# Nanobody substitutions against ribosomal protein bL21c

The starting design is a 118-residue nanobody that lies across the β-strands of its target, large ribosomal subunit protein bL21c from Rhodymeniophycidae, using all three CDRs and part of its framework. Every structure and binding outcome here is a computational prediction, and none comes from an assay.

Target sequence: MTYAVLDVSGTQIIVESGKFYDVNHLNANPGDIVHLNRVLFLKGDDNYLVGKPCINSVHVKAIILKHFNNNKVTVFKFKRKKNSRLKKGHRQKLTRIFIQDIIS

Starting design: QWQLVESGGGLVQAGGSLRLSCTASGFTLSTFYEGWYRQTAGNEREWVAFIQTDGTTYYADSVKGRFTISRDNAKNTVYLQMNSLKPEDTAVYYCATWDWEHMDLHSWGQGTPVTVSS

Predicted structure:
């Protein structure tokens, strides 16, 4: 049961190898393999590592799958503000990634 | 409602080939990510291969060059062609679907066991 806590663009996520995640936009092209190095915590089978703030010896190998905007408005009270002309560039730009491996 | 049914597992000698099938019902495969995972006793499931909605494929290093994932949209089926099988490929193989909206694994079937003997 190995997992890591990453900081990706200011958002912390818990990741496992072999799973998909949507994160804040990453400046990379679909098909790229990237190494995410802001690893805050790593849980191994019998041990764990805690970053101060990051664990220098650990990174996560991820595949960039696609970029998209979150076009679903689920908060009804924000809908009218979301239609404003000023929302360009602040629509939630997301990147879908696949966690290929957690490398320590 | 949503179902994945794995088939095609069995006993095969080392160096042999086997093709696994995973047929979906209740949803259309081409709108999701499809993957194969495998598990040996006492271990976590490990990723083997997956195929994107646009048909792009990815493989774990341990199977690259030997295994091929493919999808037949007309049959709503994903395949794993396994060539040059080794005893270490012995595992229960699982098909899984990832829903892009939920970003979670849908439906682990019962799996299809594969045994590779010398």
């Amino acid at each position: 049961m190995t997992y890591a806590v990453l900081d990706v663009s200011g958002t912390q996520i818990i990741v496992e190898s072999g799973k998909f995640y949507d994160v804040n936009h990453l400046n990379a092209n679909p098909g790229d393999i990237v190494h995410l190095n802001r690893v805050l915590f790593l849980k191994g089978d019998d041990n764990y590592l805690v970053g101060k703030p990051c664990i220098n010896s650990v990174h996560v190998k991820a595949i960039i799958l696609k970029h998209f905007n979150n076009n679903k408005v689920t908060v009804f009270k924000f809908k009218r503000k979301k239609n404003s002309r000023l929302k360009k560039g602040h629509r939630q730009k997301l990147t879908r990634i696949f966690i290929q491996d957690i490398i320590s | 409602q949503w179902q994945l049914v794995e088939s095609g597992g069995g006993l095969v000698q080392a160096g042999g080939s086997l093709r696994l099938s995973c047929t979906a019902s209740g949803f259309t495969l081409s709108t999701f990510y499809e993957g194969w995972y495998r598990q040996t006793a006492g271990n976590e499931r490990e990723w083997v291969a997956f195929i994107q909605t646009d048909g792009t494929t990815y493989y774990a290093d341990s199977v690259k060059g030997r295994f091929t994932i493919s999808r037949d949209n007309a049959k709503n089926t994903v395949y794993l062609q396994m060539n040059s099988l080794k005893p270490e490929d012995t595992a229960v193989y699982y098909c899984a679907t990832w829903d892009w909206e939920h970003m979670d694994l849908h439906s682990w079937g019962q799996g299809t066991p594969v045994t590779v003997s010398s």

Residues are numbered sequentially along each chain, with no antibody scheme applied. Target Phe20 sits at the center of the site, against binder Tyr33, Phe50, Trp98 and Met103. Binder Trp47, Phe50 and Tyr58 cover a neighboring hydrophobic patch made of target Ile63, Leu65 and Phe98. Target Arg96 hydrogen-bonds to the binder's Tyr33 and Trp100 backbone, while framework residues Tyr37 and Glu44 bond to the target backbone at Gly18 and Met1.

Each mutant is compared with its parent, the best design up to that point.

## F50R

The first mutant carries F50R, and the predicted call is reduced binding. In the parent, Phe50 of CDR2 rests against target Phe20, Leu65 and Phe98. With arginine, the model cannot place the binder reliably, probably because a charged group is costly to bury among three nonpolar side chains.

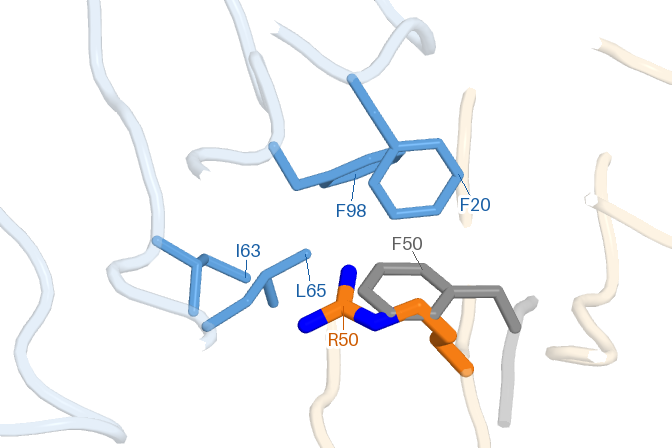
F50R near target Phe20, Ile63, Leu65 and Phe98, with the old side chain gray, the new one orange and target residues blue. Each close-up shows one of several predicted models, with close polar atoms joined by dashes; the text counts only contacts that most of the models share.

## Y58K

The binder with Y58K is expected to hold the target less avidly than the parent. Binder Tyr58 lies against target Ile63 and Leu65, and the lysine mutant has no dependable pose. A flexible, charged chain is likely a poor replacement for a ring over these aliphatic residues.

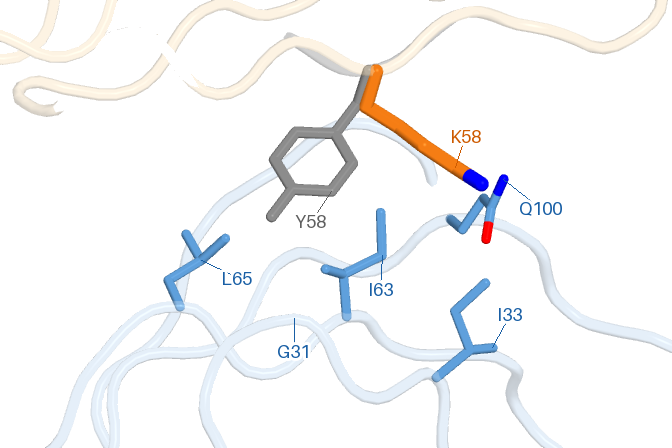
Y58K laid onto the parent's pose, near target Ile63, Leu65 and Gln100.

## W98I

The computed effect of W98I on binding is detrimental. Trp98 in CDR3 contacts target Lys19 and Phe20, and with isoleucine the binder's placement becomes uncertain. Since isoleucine is also hydrophobic, the breadth and flatness of the indole may be what counts.

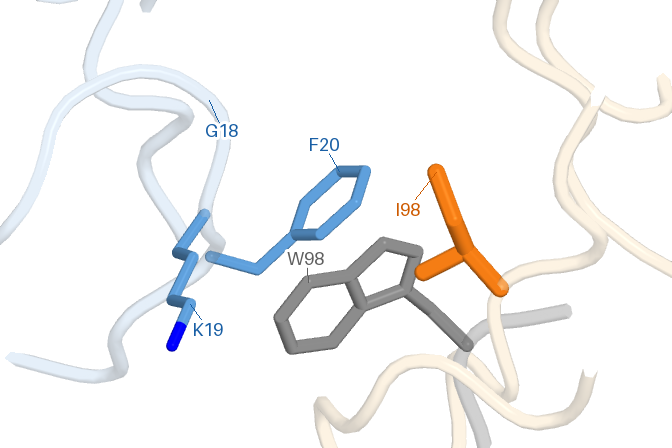
W98I beside target Gly18, Lys19 and Phe20.

## M103W

The modelled grip of the M103W mutant neither tightens nor loosens appreciably. Tryptophan meets target Phe20 and Arg96 as methionine does, but binder Tyr33 loses both its packing and its hydrogen bond with that arginine. Any benefit from the larger side chain may be offset by its neighbor's loss. The parent keeps methionine.

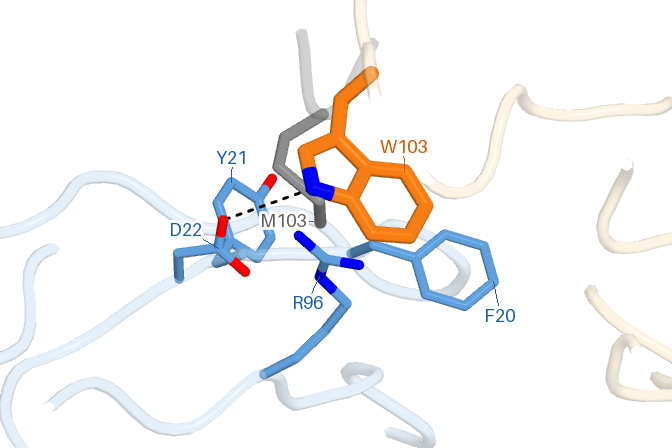
M103W with target Phe20, Tyr21, Asp22 and Arg96.

## F50Q

F50Q in CDR2 is predicted to disfavor binding. The ring that meets target Phe20, Leu65 and Phe98 is gone, and no convincing complex emerges. Glutamine is uncharged, which suggests that arginine's charge is only part of its problem and that this position needs nonpolar surface.

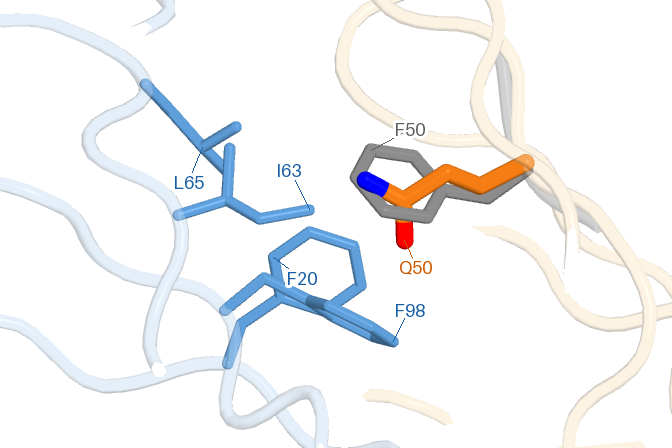
F50Q superimposed on the parent's pose, among target Phe20, Ile63, Leu65 and Phe98.

## W100D

For W100D, the prediction is greatly enhanced binding. Despite its size, binder Trp100 offers only a backbone hydrogen bond to target Arg96. Aspartate keeps that bond, lies against target Lys66 and forms salt bridges with both basic residues.

Elsewhere, binder Tyr33 loses its hydrogen bond to target Arg96, binder Tyr58 leaves target Leu65, and binder Glu44 is no longer near the like charge of target Asp45. The new charge pairing plausibly outweighs the lost contacts. This mutant becomes the parent.

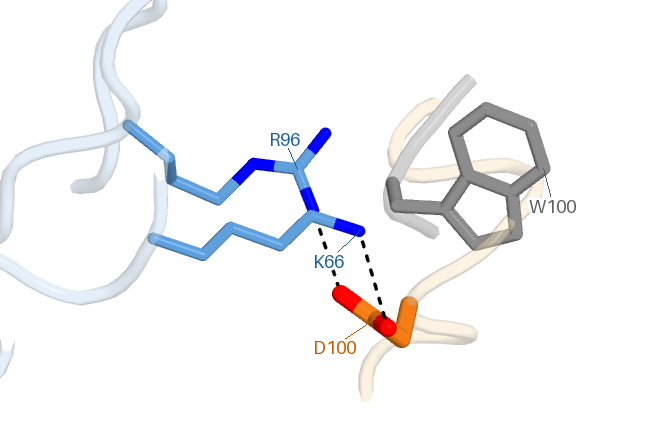
W100D with target Lys66 and Arg96.

## F50N and Y59W

With F50N and Y59W, the nanobody is expected to bind far less avidly than the parent. Beforehand, binder Phe50 covers the hydrophobic patch and the backbone of binder Tyr59 bonds to target Gln100. Afterward, the pose is too uncertain to read. Asparagine fits the pattern of unfavorable polar residues at position 50, but a contribution from Y59W cannot be excluded.

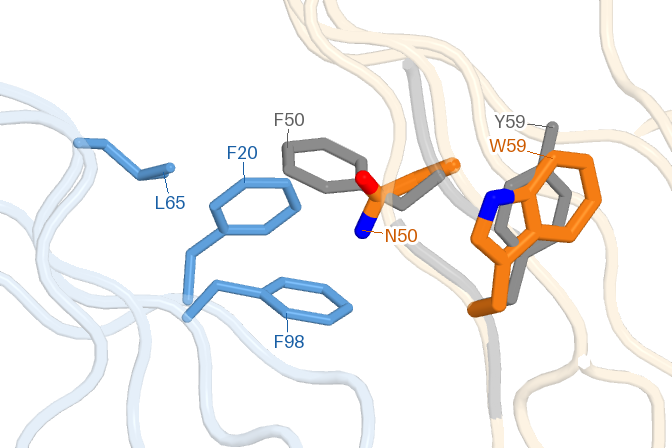
F50N and Y59W laid onto the parent's pose, with target Phe20, Leu65 and Phe98.

## W98Y

W98Y has a detrimental effect on predicted binding. Both rings contact target Phe20, so the direct contacts do not explain the drop, although tyrosine offers less surface. Farther away, the changes are mixed: binder Glu44 gains a bond to the backbone of target Thr2 but approaches target Asp45, while binder Asp61 is no longer close to target Asp101.

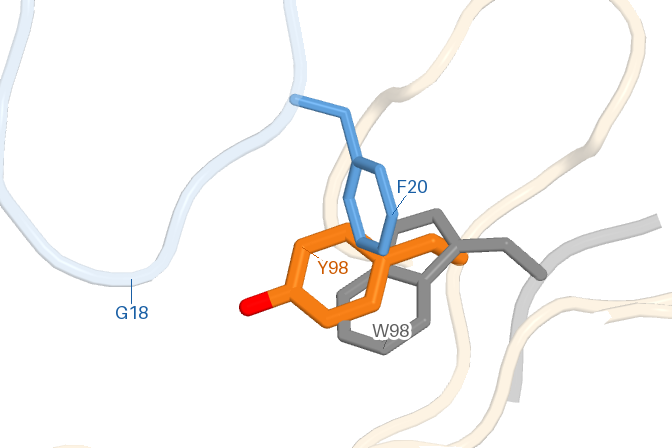
W98Y beside target Gly18 and Phe20.

## Q52Y and M103D

The computed grip of the mutant with Q52Y and M103D loosens sharply. In the parent, binder Gln52 touches target Leu65, and binder Met103 touches target Phe20 and Arg96. The mutant yields no trustworthy pose. A carboxylate against the target's phenyl ring may be costly even with arginine nearby, or tyrosine may crowd position 52; the pair cannot distinguish these explanations.

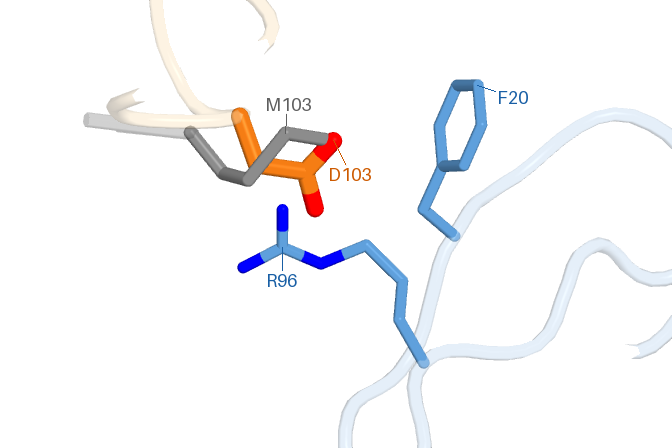
M103D with target Phe20 and Arg96.

## E34V and Q52L

E34V in CDR1 and Q52L in CDR2 together favor binding in the model. Position 34 has no persistent target contact before or after, and leucine does not steadily retain glutamine's contact with target Leu65.

The gain may therefore be indirect, perhaps through valine's preference for β-strands. Binder Tyr33 regains its hydrogen bond to target Arg96, and binder Glu44 bonds to target Thr2. In exchange, binder Tyr33, Trp47 and Tyr59 lose contacts with target Leu65, Gly18 and Gln100, respectively. Both substitutions are carried forward, with neither credited alone.

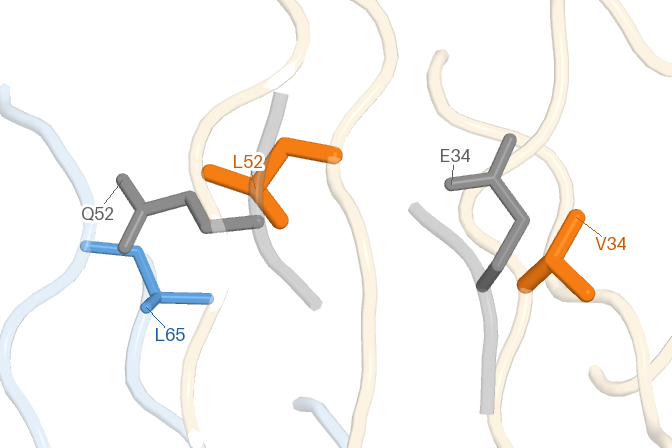
Q52L and E34V, shown with target Leu65.

## H102T and M103A

Next come H102T and M103A, for which the predicted call is enhanced binding. Binder His102 has no lasting contact, whereas threonine grazes target Asp22 and Arg96. Alanine gives up methionine's contact with target Phe20 but stays against Arg96, and the backbone of binder Glu101 gains a hydrogen bond to that arginine. Smaller side chains may let CDR3 settle around it. The pair enters the parent together.

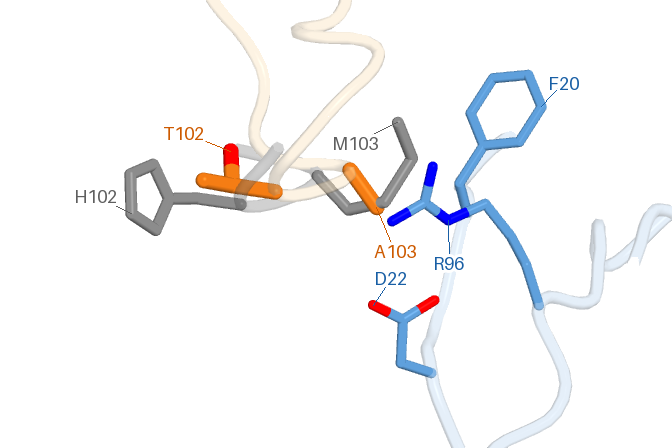
M103A and H102T near target Phe20, Asp22 and Arg96.

## Y33Q

The Y33Q mutant is predicted to bind less avidly than the parent. Glutamine preserves the contact with target Phe20 and the hydrogen bond to target Arg96, but loses tyrosine's packing against the arginine. The ring therefore seems to matter beyond its hydrogen bond, and a new contact between binder Trp47 and target Gly18 does not compensate.

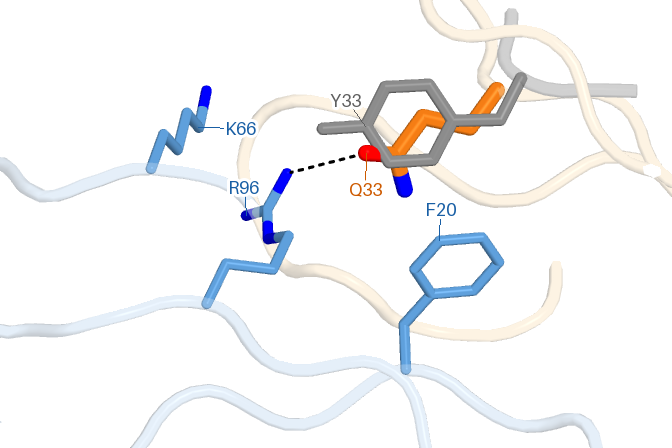
Y33Q with target Phe20, Lys66 and Arg96.

## W98Y and A103G

The modelled effect of W98Y with A103G is strongly detrimental. Binder Tyr98 keeps target Phe20 and bonds to the backbone of target Gly18, but loses Lys19. Binder Gly103 gives up alanine's packing on target Arg96 and only brushes Phe20. Binder Glu44 also sheds contacts with target Met1 and Thr2, while binder Trp47 gains target Ile63. Reduced packing at both CDR3 positions probably outweighs the new contacts.

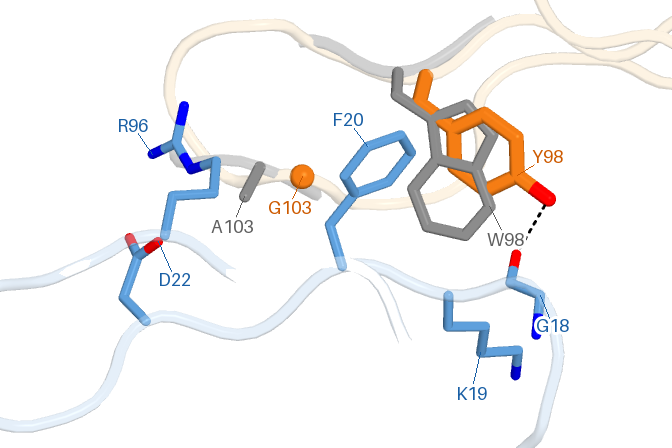
W98Y and A103G with target Gly18, Lys19, Phe20 and Arg96.

## A103G

With A103G alone, the predicted grip loosens. Alanine's methyl group rests on target Arg96, whereas glycine only skims that residue and target Phe20; binder Glu44 also stops packing against target Thr2. Lost contact and a more flexible loop are both plausible causes. The drop is smaller than with W98Y included, which agrees with tyrosine carrying a cost of its own.

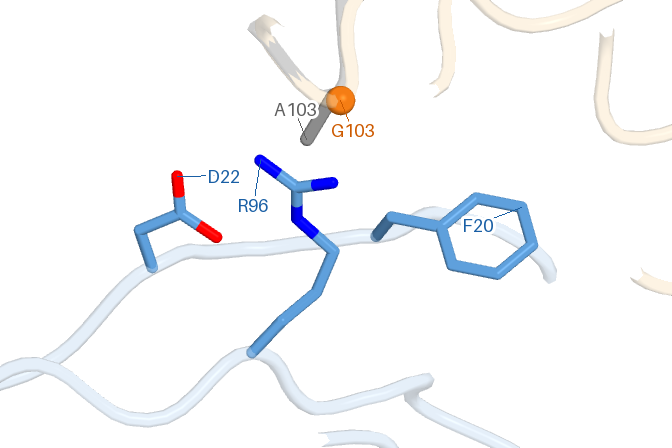
A103G near target Phe20, Asp22 and Arg96.

## L52Q and D100N

L52Q and D100N together are computed to disfavor binding. In this parent, binder Leu52 does rest on target Leu65, which glutamine hardly reaches. Binder Asn100 retains the backbone bond to target Arg96 but loses the salt bridges to it and Lys66. Because asparagine is nearly aspartate's shape, the result is consistent with a role for charge, though L52Q may share the responsibility.

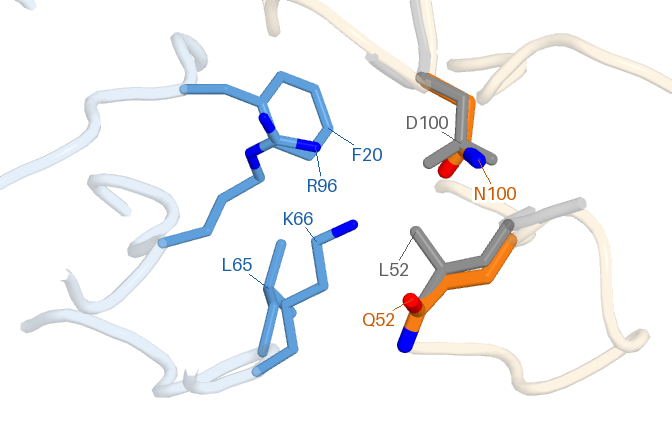
D100N and L52Q with target Phe20, Leu65, Lys66 and Arg96.

## F50M and Y58T

For F50M with Y58T, the prediction is greatly reduced binding. Methionine keeps target Phe20 and Phe98 but misses Leu65. Threonine leaves target Ile63 and Leu65 for contact with Phe98 and a hydrogen bond to Gln100. Among other shifts, binder Asp100 loses its salt bridge to target Lys66 and binder Glu44 nears target Glu16. Uncovering part of the hydrophobic patch is a likely cost of the pair.

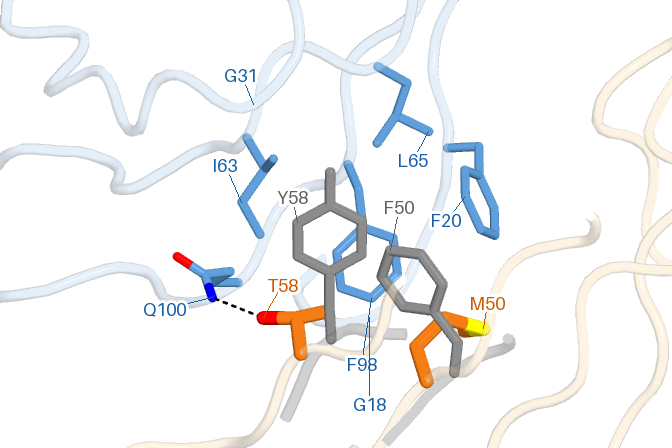
F50M and Y58T among target Phe20, Ile63, Leu65, Phe98 and Gln100.

## W98R and A103Y

The binder with W98R and A103Y is expected to hold the target far less avidly than the parent. Arginine keeps target Phe20 but loses Lys19, whose positive charge may repel it. Tyrosine packs against and hydrogen-bonds to target Asp22 and Arg96, yet binder Glu101 loses its backbone bond to that arginine, and binder Phe50 and Glu44 lose packing on target Leu65 and Thr2. Added local contacts can thus accompany a poorer overall fit.

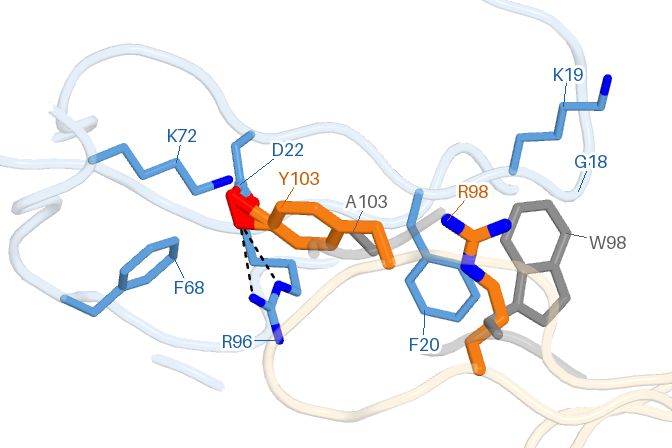
A103Y and W98R with target Lys19, Phe20, Asp22 and Arg96.

## W98S and T102H

W98S with T102H has a severely detrimental effect on predicted binding. Serine keeps neither of tryptophan's contacts with target Lys19 and Phe20. Histidine, like threonine, only grazes target Arg96, but binder Glu101 and Ala103 both lose their contacts with that arginine. The missing indole is a likely contributor, though histidine may also unsettle the loop.

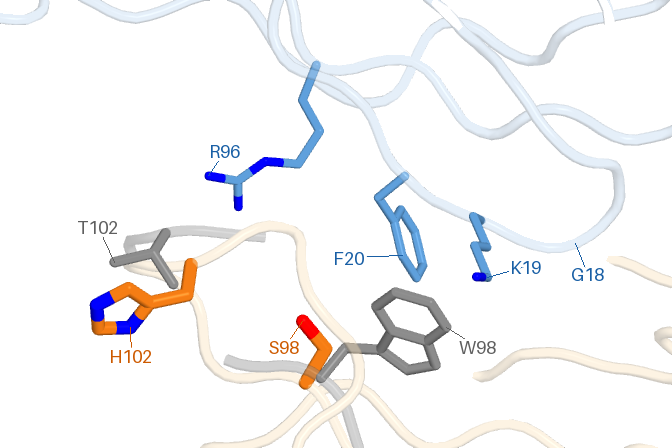
W98S and T102H near target Gly18, Lys19, Phe20 and Arg96.

## The final design and what the target favors

The best design of the series carries E34V, Q52L, W100D, H102T and M103A. Its predicted binding is far better than that of the start, and its interface is modelled with confidence.

Final design: QWQLVESGGGLVQAGGSLRLSCTASGFTLSTFYVGWYRQTAGNEREWVAFILTDGTTYYADSVKGRFTISRDNAKNTVYLQMNSLKPEDTAVYYCATWDDETADLHSWGQGTPVTVSS

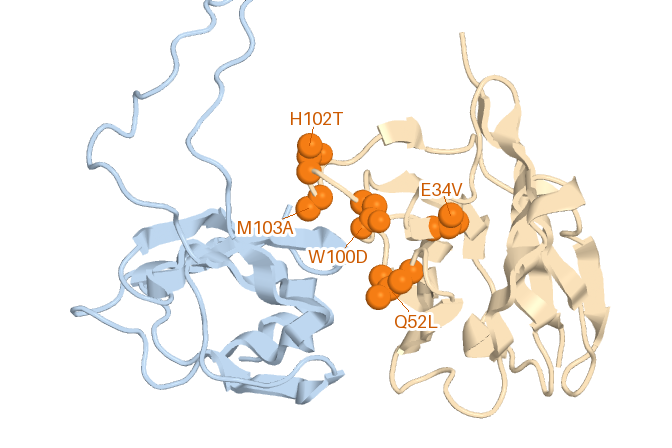
The whole final complex, with the target pale blue, the binder pale orange and side chains that differ from the start as orange spheres.

The predictions favor aromatic cover for target Phe20 and the adjoining Ile63, Leu65 and Phe98. Binder Tyr33, Phe50, Tyr58 and Trp98 supply much of it, and each outperforms every replacement tried, even tyrosine in place of Trp98. Binder Leu52 adds contact with target Leu65. Framework Tyr37, Glu44 and Trp47 contribute further contacts, as does binder Asp61 through a salt bridge to target Lys61, but these four are untested by substitution.

Opposite target Lys66 and Arg96, the predictions favor aspartate at binder position 100 and a CDR3 backbone that can hydrogen-bond to the arginine. Position 103 appears to need some side chain but little bulk: alanine, paired with Thr102, does well, glycine does worse, and tryptophan is no better than methionine. The changes to avoid, on these predictions, are polar or charged replacements for the rings over the hydrophobic patch, a smaller side chain at 98, and trades that give up broad packing for an extra hydrogen bond.